# Exploring a nanobody interface with a C40 family peptidase

The target is a C40 family peptidase from Bacteroidota, possibly a single domain of it.

Target sequence: MLNHRLLTFLESWYGTRYRYGGIDSTGIDCSAFVQSFLVTLYGVMLPRTSQEQFTQCRKIKKSALQEGDLVFFRTQRKKAVSHVGVYLRNNKFAHASTSSGVMISDLDESYYSARFAGAGRYRMENESSR

Starting nanobody, numbered sequentially along the chain: QVKLEESGGGLVQAGGSLRLSCAASGRTSSINMMGWFRQTPGKERELVAAIHWAGGIAHYADSVKGRFTISRDNAKSTVYLQMNSLKPEDTAVYYCAARLSGESRLYWGPGTQVTVSS

In silico complex, binder last:
């Protein structure tokens, strides 16, 4: 069963348009969406950019992903991290996609699988269901 | 580096209102997000509200939605928490927090006591 608070949060944001550098309801980028997600559900204030989020997180194995962990991607020709989402469960993650806005995608989809850069955790003991 | 200073705490009757302020000084041009946390003795510090500095999008804990409003004044480098319909359960030390771009640490103010009597 998915967490009620998590479902409510996702419903409020689902389909919000992508805008590079955006951080408000008229448009949001990938790392700002993740900031909003983690601060709302887990009380964690993340750094602004996906590269900072990747650099500062505790690295974890893909096989150890849990709800609220971050998943990072290289979606540009550069080697730097350029995209981030929040892991939910069953290989699903929430993110602000450049083409479709805020949505849920699958880590096993070939596009994301080919671009996966790593996983990270900012919280180890907090329960979002509380 | 920034320095945060809360004000506006105090004693208030249940059902009343209070407004907290937090002024930031120092490298305020790097502020990305600010927020309010609260802590009661013996419990972990918990998020109350947070706001994105540039766009002004606000986030709230479920326990305060509809009663508290976070806002900011970028020109004064100040964040506010308007607290309405206060309940005894809102009694806590309230802390201002700031996230700066390019820095790994979260900055905290010294805290201000809010006490809501029944």
């Amino acid at each position: 069963m998915l967490n009620h608070r998590l479902l409510t949060f996702l419903e409020s944001w689902y389909g919000t348009r992508y805008r590079y550098g955006g951080i408000d309801s008229t448009g949001i980028d990938c790392s700002a969406f993740v900031q909003s997600f983690l601060v709302t559900l887990y009380g964690v204030m993340l750094p602004r950019t996906s590269q900072e989020q990747f650099t500062q997180c505790r690295k974890i194995k893909k096989s150890a992903l849990q709800e609220g962990d971050l998943v990072f991607f290289r979606t540009q020709r550069k080697k730097a991290v350029s995209h981030v989402g929040v892991y939910l469960r069953n290989n699903k993650f929430a993110h602000a996609s450049t083409s479709s806005g805020v949505m849920i995608s699958d880590l096993d989809e070939s596009y994301y699988s080919a671009r996966f850069a790593g996983a990270g955790r900012y919280r180890m003991e907090n329960e979002s269901s509380r | 580096q920034v320095k945060l200073e809360e004000s506006g705490g105090g004693l208030v009757q249940a059902g009343g209102s209070l407004r907290l302020s937090c002024a930031a000084s120092g490298r305020t041009s790097s502020i990305n997000m600010m927020g309010w946390f609260r802590q009661t003795p013996g419990k972990e510090r918990e998020l109350v509200a947070a706001i994105h500095w540039a766009g002004g999008i606000a986030h709230y804990a479920d326990s305060v939605k509809g009663r508290f409003t976070i806002s900011r004044d970028n020109a004064k480098s100040t964040v506010y928490l308007q607290m309405n319909s206060l309940k005894p359960e809102d009694t806590a030390v309230y802390y201002c927090a700031a996230r700066l771009s390019g820095e790994s640490r979260l900055y905290w103010g010294p805290g201000t006591q809010v006490t809501v009597s029944s």

All structures and outcomes here are computed predictions, with no experimental test behind them.

## CDR1 and CDR3 along the target's Met45–Arg48 loop

Problem: Binder Met33 packs against target Gln35 and Met45. Binder Arg99 lies along target Met45, Leu46 and Pro47, hydrogen bonding to the Met45 backbone. What follows from mutating methionine 33 to tyrosine and arginine 99 to methionine?

Solution: Predicted binding is much weaker, and no reliable pose emerges. Methionine cannot replace arginine's hydrogen bond, and tyrosine may crowd its neighbors, but either mutation could be responsible. The starting design remains the baseline.

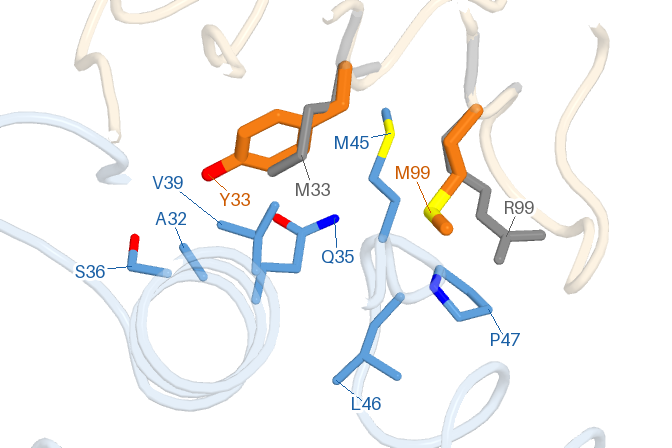
Arginine 99 to methionine and methionine 33 to tyrosine, overlaid on the baseline pose near target Gln35 and Met45, with old side chains gray, new ones orange and target residues blue. The close-ups each come from a single predicted structure, whose polar contacts are dashed; a bond that most other predictions lack is treated as absent in the text.

Problem: Binder Asn32 hydrogen bonds to target Gln35 and rests against target Arg48. How does asparagine 32 to glutamine fare?

Solution: The mutation is predicted to be neutral and is not kept. Gln32 still touches Arg48 and now bonds to its backbone instead of Gln35, while binder Ser104 loses contact with target Gln56. The longer amide seems to trade one hydrogen bond for another.

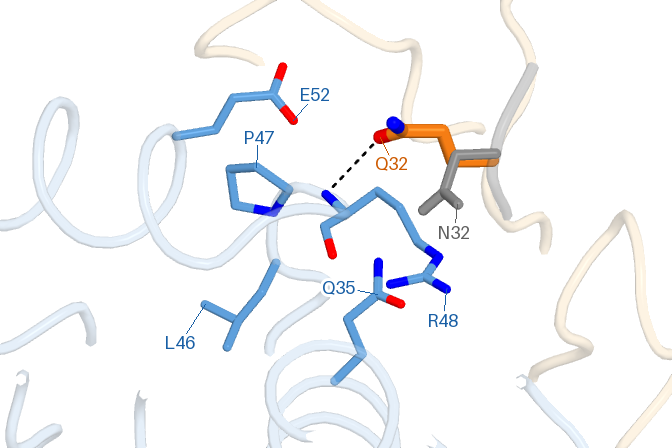
Asparagine 32 to glutamine, with target Gln35 and Arg48.

Problem: Binder Met33 and Arg99 both touch target Met45. What happens with methionine 33 to leucine and arginine 99 to phenylalanine?

Solution: This mutant is predicted to bind far more weakly, with no dependable placement, so the baseline stands. Phenylalanine offers no side-chain hydrogen bond and branched leucine may fit differently, though their effects cannot be separated.

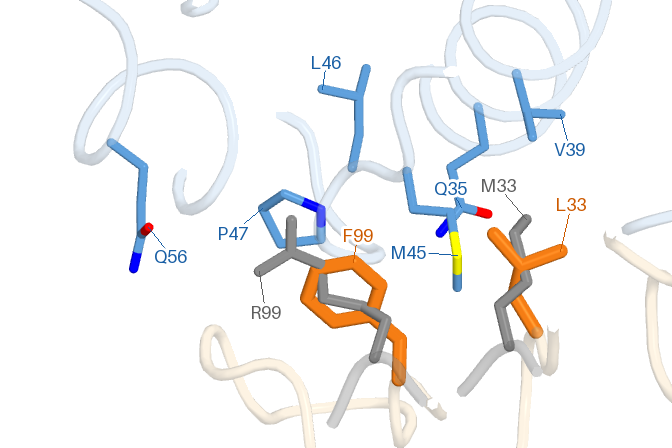
Arginine 99 to phenylalanine and methionine 33 to leucine, with target Gln35, Met45 and Pro47.

## Positions 52 and 99 on neighboring target patches

Problem: In CDR2, binder His52 packs against target Ile23 and Gln35 and hydrogen bonds to target Ser36. Binder Arg105 has no consistent contact. What is the effect of histidine 52 to tryptophan with arginine 105 to glutamine?

Solution: Predicted affinity is higher, and both mutations enter the baseline. Trp52 gives up the hydrogen bond but covers target Ile23, Ala32, Gln35 and Ser36, while Gln105 stays out of steady contact. Binder Arg99 gains a hydrogen bond to the target's Leu46 backbone, and binder Ser104 bonds through its own backbone to target Gln56. Binder Met33, Phe37 and Ile57 lose their contacts with target Gln35, Gly43 and Trp13, respectively. The broader ring is a plausible contributor, but neither mutation is tested alone.

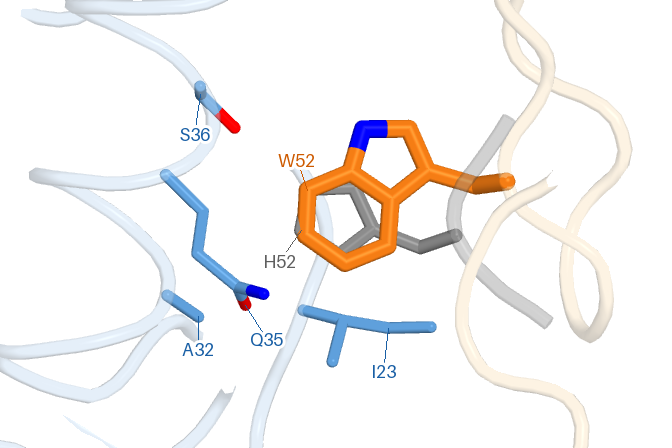
Histidine 52 to tryptophan, with target Ile23, Ala32, Gln35 and Ser36.

Problem: Binder Arg99 now bonds to the backbone of target Met45 and Leu46 and packs against both, plus Pro47. What does arginine 99 to isoleucine do on its own?

Solution: It is predicted to destabilize the complex, and arginine stays. Ile99 touches Met45 and Leu46 but loses Pro47 and both hydrogen bonds, and binder Ser104 loses its bond to target Gln56. This suggests that the loop favors a long side chain able to donate hydrogen bonds to exposed backbone carbonyls.

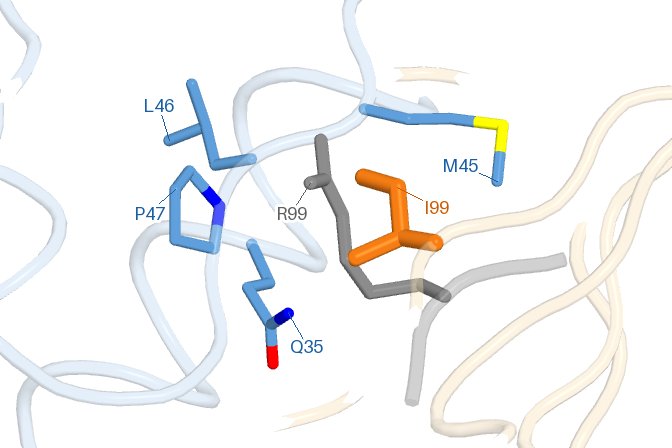
Arginine 99 to isoleucine, with target Met45, Leu46 and Pro47.

Problem: Binder Trp52 covers target Ile23, Ala32, Gln35 and Ser36. What about tryptophan 52 to aspartate?

Solution: The mutation is predicted to be strongly deleterious, leaving the pose uncertain, and is discarded. Aspartate probably removes useful packing while placing a charge against an uncharged, partly nonpolar patch.

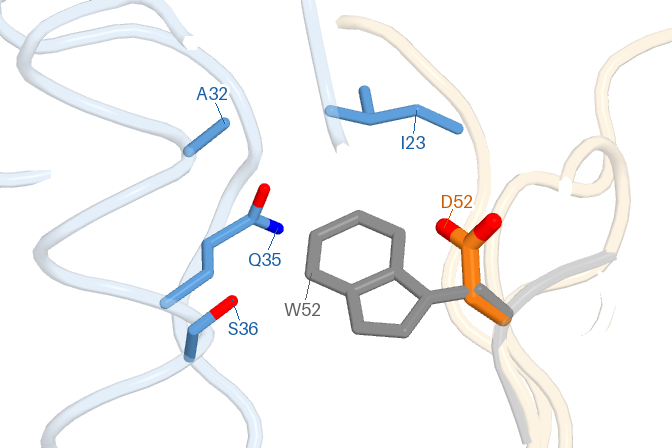
Tryptophan 52 to aspartate, overlaid on the baseline pose beside target Ile23, Ala32, Gln35 and Ser36.

## Around target Arg48 and Gln56

Problem: Binder Ser101, in CDR3, only grazes target Arg48. How does the complex respond to serine 101 to tyrosine?

Solution: The mutant is predicted to bind more tightly and becomes the baseline. Tyr101 packs against Arg48. An aromatic ring can lie along an arginine side chain and interact with its positive charge, which may explain the gain.

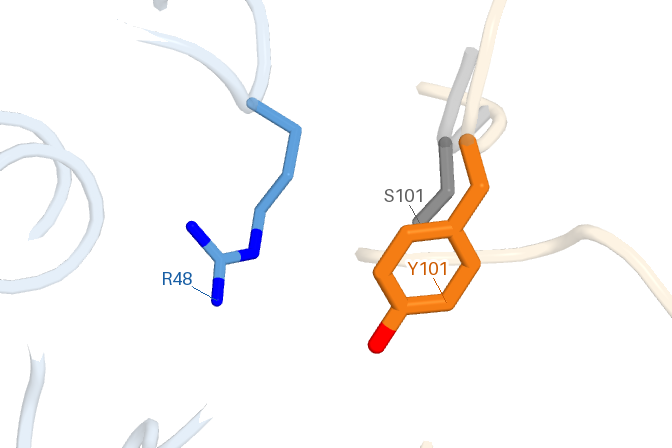
Serine 101 to tyrosine, with target Arg48.

Problem: Binder Asn32 bonds to target Gln35 and touches target Arg48, while binder Ala98 brushes target Met45. What comes of asparagine 32 to aspartate with alanine 98 to glycine?

Solution: Predicted affinity is much lower, with no trustworthy pose, and neither mutation is kept. Although aspartate could complement Arg48, it lacks the amide's hydrogen bond donor, and glycine may loosen the base of CDR3. Either could be the cause.

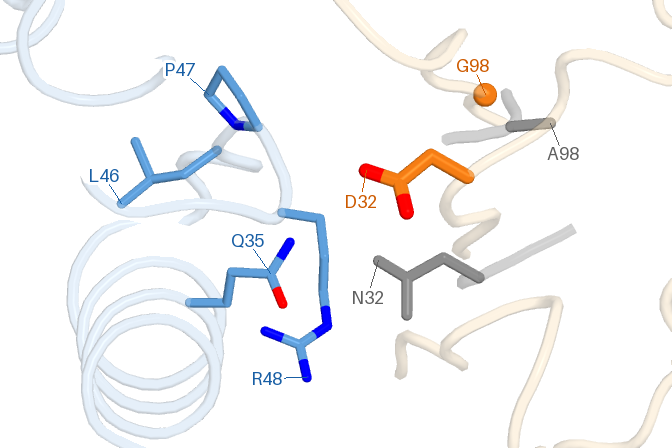
Asparagine 32 to aspartate and alanine 98 to glycine, with target Gln35 and Arg48.

Problem: Binder Ser104 packs against target Gln56 and bonds to it through its own backbone. What is expected of serine 104 to tryptophan?

Solution: Predicted binding is far weaker, so serine stays. Trp104 keeps both interactions, so the contacts do not explain the drop. The bulky ring may strain CDR3.

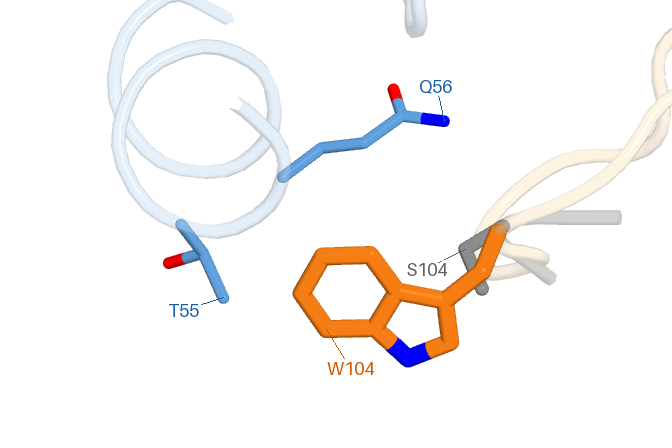
Serine 104 to tryptophan, with the baseline binder overlaid on the mutant's pose near target Thr55 and Gln56.

Problem: Binder Ala50 sits just within reach of target Val39, and Ser104 rests on target Gln56. How does alanine 50 to glycine with serine 104 to isoleucine compare?

Solution: The pair is predicted to destabilize the complex greatly, and no clear binding mode appears. Glycine may weaken the strand leading into CDR2, or branched isoleucine may sit poorly beside the target's polar helix. The baseline is unchanged.

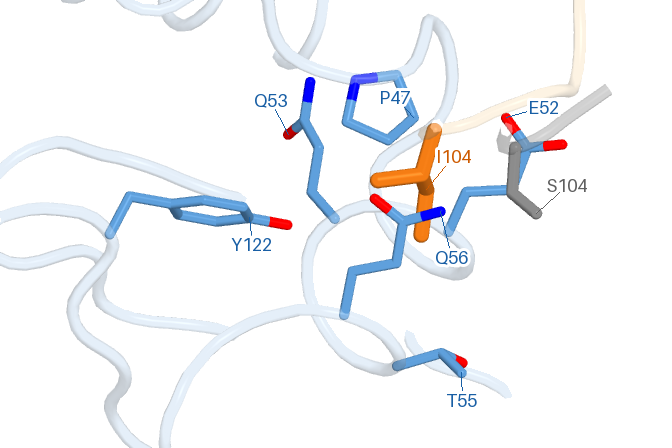
Serine 104 to isoleucine, overlaid on the baseline pose near target Glu52, Thr55 and Gln56.

## Facing target Asp24, Met45 and Glu52

Problem: Binder Ile57 now packs only against target Asp24, and binder Glu103 makes glancing contact with target Glu52. What results from isoleucine 57 to arginine with glutamate 103 to histidine?

Solution: Together they are predicted to be beneficial, and both join the baseline. Arg57 packs against target Trp13 and hydrogen bonds to target Ser36 and the Ile23 backbone, while His103 remains marginal at Glu52. Binder His59 shifts its hydrogen bond from target Thr40 to the Val39 backbone and packs against Thr40. Binder Trp52 rests on Ser36 but leaves Ala32, and binder Leu47 leaves Val39. Arginine's reach may help, as may removing a negative charge near Glu52, but the credit cannot be divided.

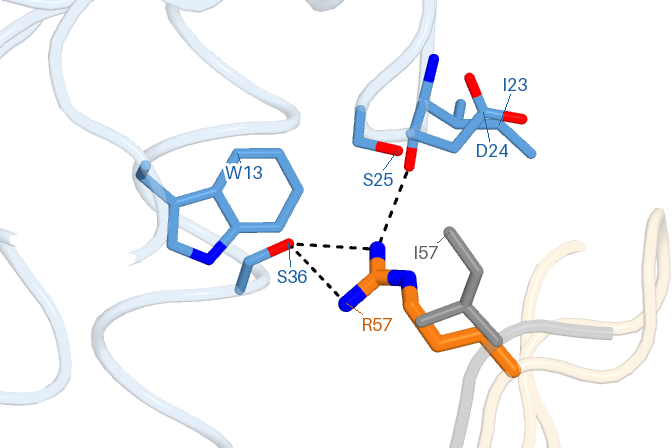
Isoleucine 57 to arginine, with target Trp13, Ile23, Asp24 and Ser36.

Problem: Binder Met34 scarcely reaches target Met45, whose loop is held by binder Arg99. What happens with methionine 34 to phenylalanine and arginine 99 to tryptophan?

Solution: The mutant is predicted to bind much more weakly, has no well-defined pose and is set aside. Tryptophan is unlikely to reproduce arginine's two backbone bonds, and phenylalanine may also disturb the nanobody's core.

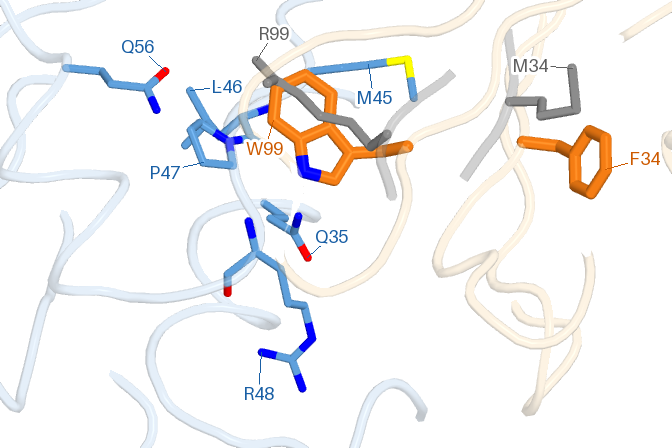
Arginine 99 to tryptophan and methionine 34 to phenylalanine, with target Met45, Leu46 and Pro47.

Problem: Binder Gly35 also lies at the edge of contact with target Met45. What does glycine 35 to threonine do?

Solution: Predicted affinity falls sharply and the binder cannot be placed reliably, so glycine stays. A branched side chain may crowd the space where Met45 nestles among binder Met33, Phe37 and Leu106.

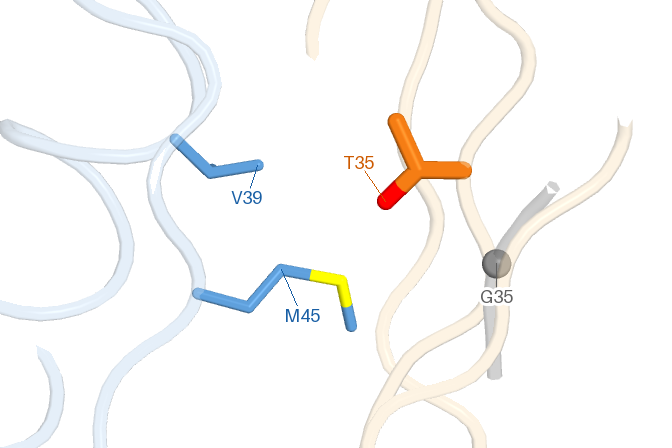
Glycine 35 to threonine, with target Val39 and Met45.

Problem: Binder Arg99 bonds to the target's Met45–Leu46 backbone, and binder Gly102 lightly touches target Glu52. What follows from arginine 99 to tryptophan with glycine 102 to asparagine?

Solution: This combination is predicted to be highly deleterious, gives no convincing pose and is dropped. Every mutant lacking Arg99 loses ground, which points to its hydrogen bonds, although CDR3 may also need glycine's flexibility.

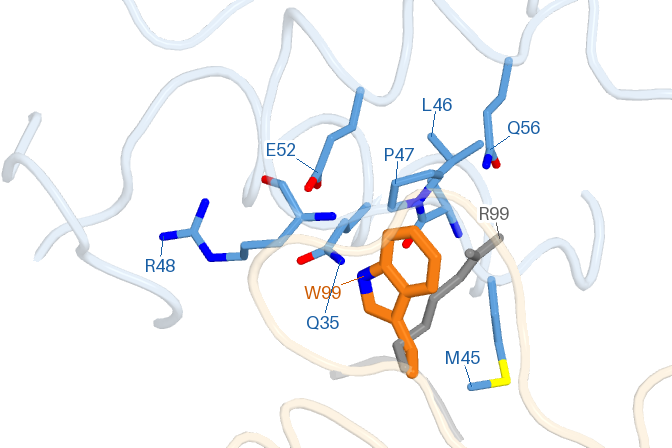
Arginine 99 to tryptophan, overlaid on the baseline pose beside target Met45, Leu46 and Pro47.

## Against the target helices bearing Gln56 and Val39

Problem: Binder Ser104 retains its packing and backbone bond with target Gln56. How does serine 104 to histidine fare?

Solution: Predicted binding is weaker, and the baseline holds. His104 keeps both interactions and adds packing against target Glu52 and Thr55, so lost contacts are not the explanation. With the tryptophan and isoleucine mutants, this suggests a preference for a small residue.

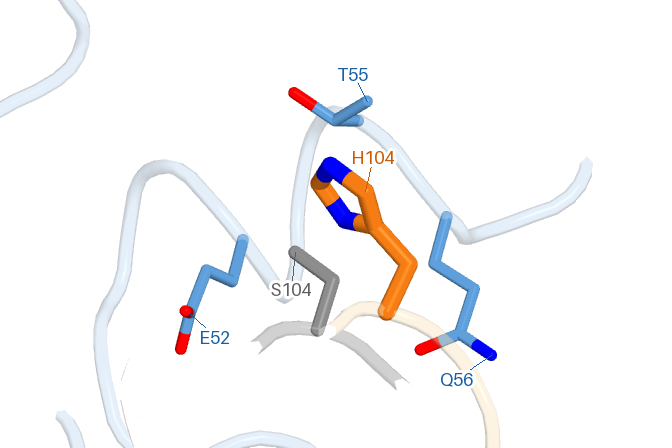
Serine 104 to histidine, with target Glu52, Thr55 and Gln56.

Problem: Binder His59 packs against target Val39 and Thr40 and bonds to the Val39 backbone. What is the effect of histidine 59 to valine?

Solution: The mutation is predicted to stabilize the complex and is kept. Val59 touches only Val39, and binder Leu47 regains its contact with that residue. A snug nonpolar cluster may be worth more here than the lost hydrogen bond.

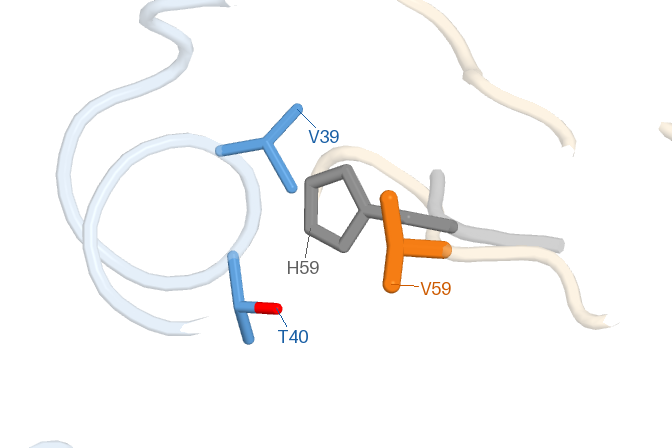
Histidine 59 to valine, with target Val39 and Thr40.

## What the predictions favor

This last mutant is the best overall, with a confidently modelled interface and much stronger predicted binding than the starting design. It carries Trp52, Arg57, Val59, Tyr101, His103 and Gln105.

Final sequence: QVKLEESGGGLVQAGGSLRLSCAASGRTSSINMMGWFRQTPGKERELVAAIWWAGGRAVYADSVKGRFTISRDNAKSTVYLQMNSLKPEDTAVYYCAARLYGHSQLYWGPGTQVTVSS

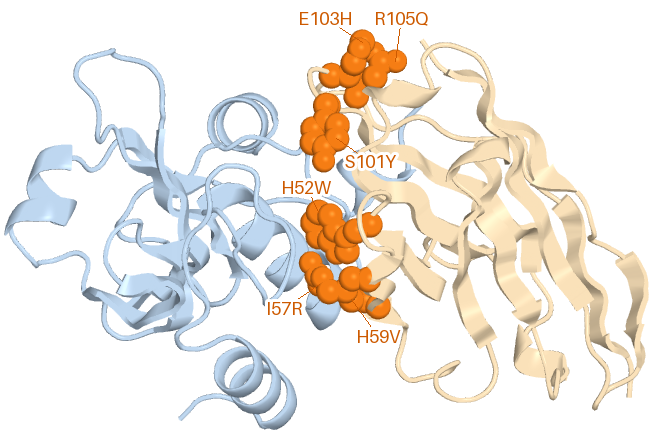
The whole final complex, with the target pale blue, the binder pale orange and side chains that differ from the start as orange spheres.

Along the target's Met45–Arg48 loop, the predictions favor arginine at binder position 99 to bond to the backbone, and an aromatic ring at 101 against Arg48. An amide at binder position 32 works in either length. Binder Met33, Phe37 and Leu106 surround target Met45, though none is tested alone.

Around the target's Gln35–Thr40 helix, they favor a compact nonpolar residue at binder position 59, joining Leu47 against target Val39. Tryptophan at 52 and arginine at 57 both meet target Ser36, with the arginine also reaching Trp13 and Ile23, although each arrives alongside another mutation. Binder Asp62 keeps an untested salt bridge to target Arg5.

The predictions argue against replacing binder Arg99 with hydrophobic residues, putting aspartate at 52, or enlarging Gly35 or Ser104. At this interface, extra contacts alone do not guarantee tighter predicted binding.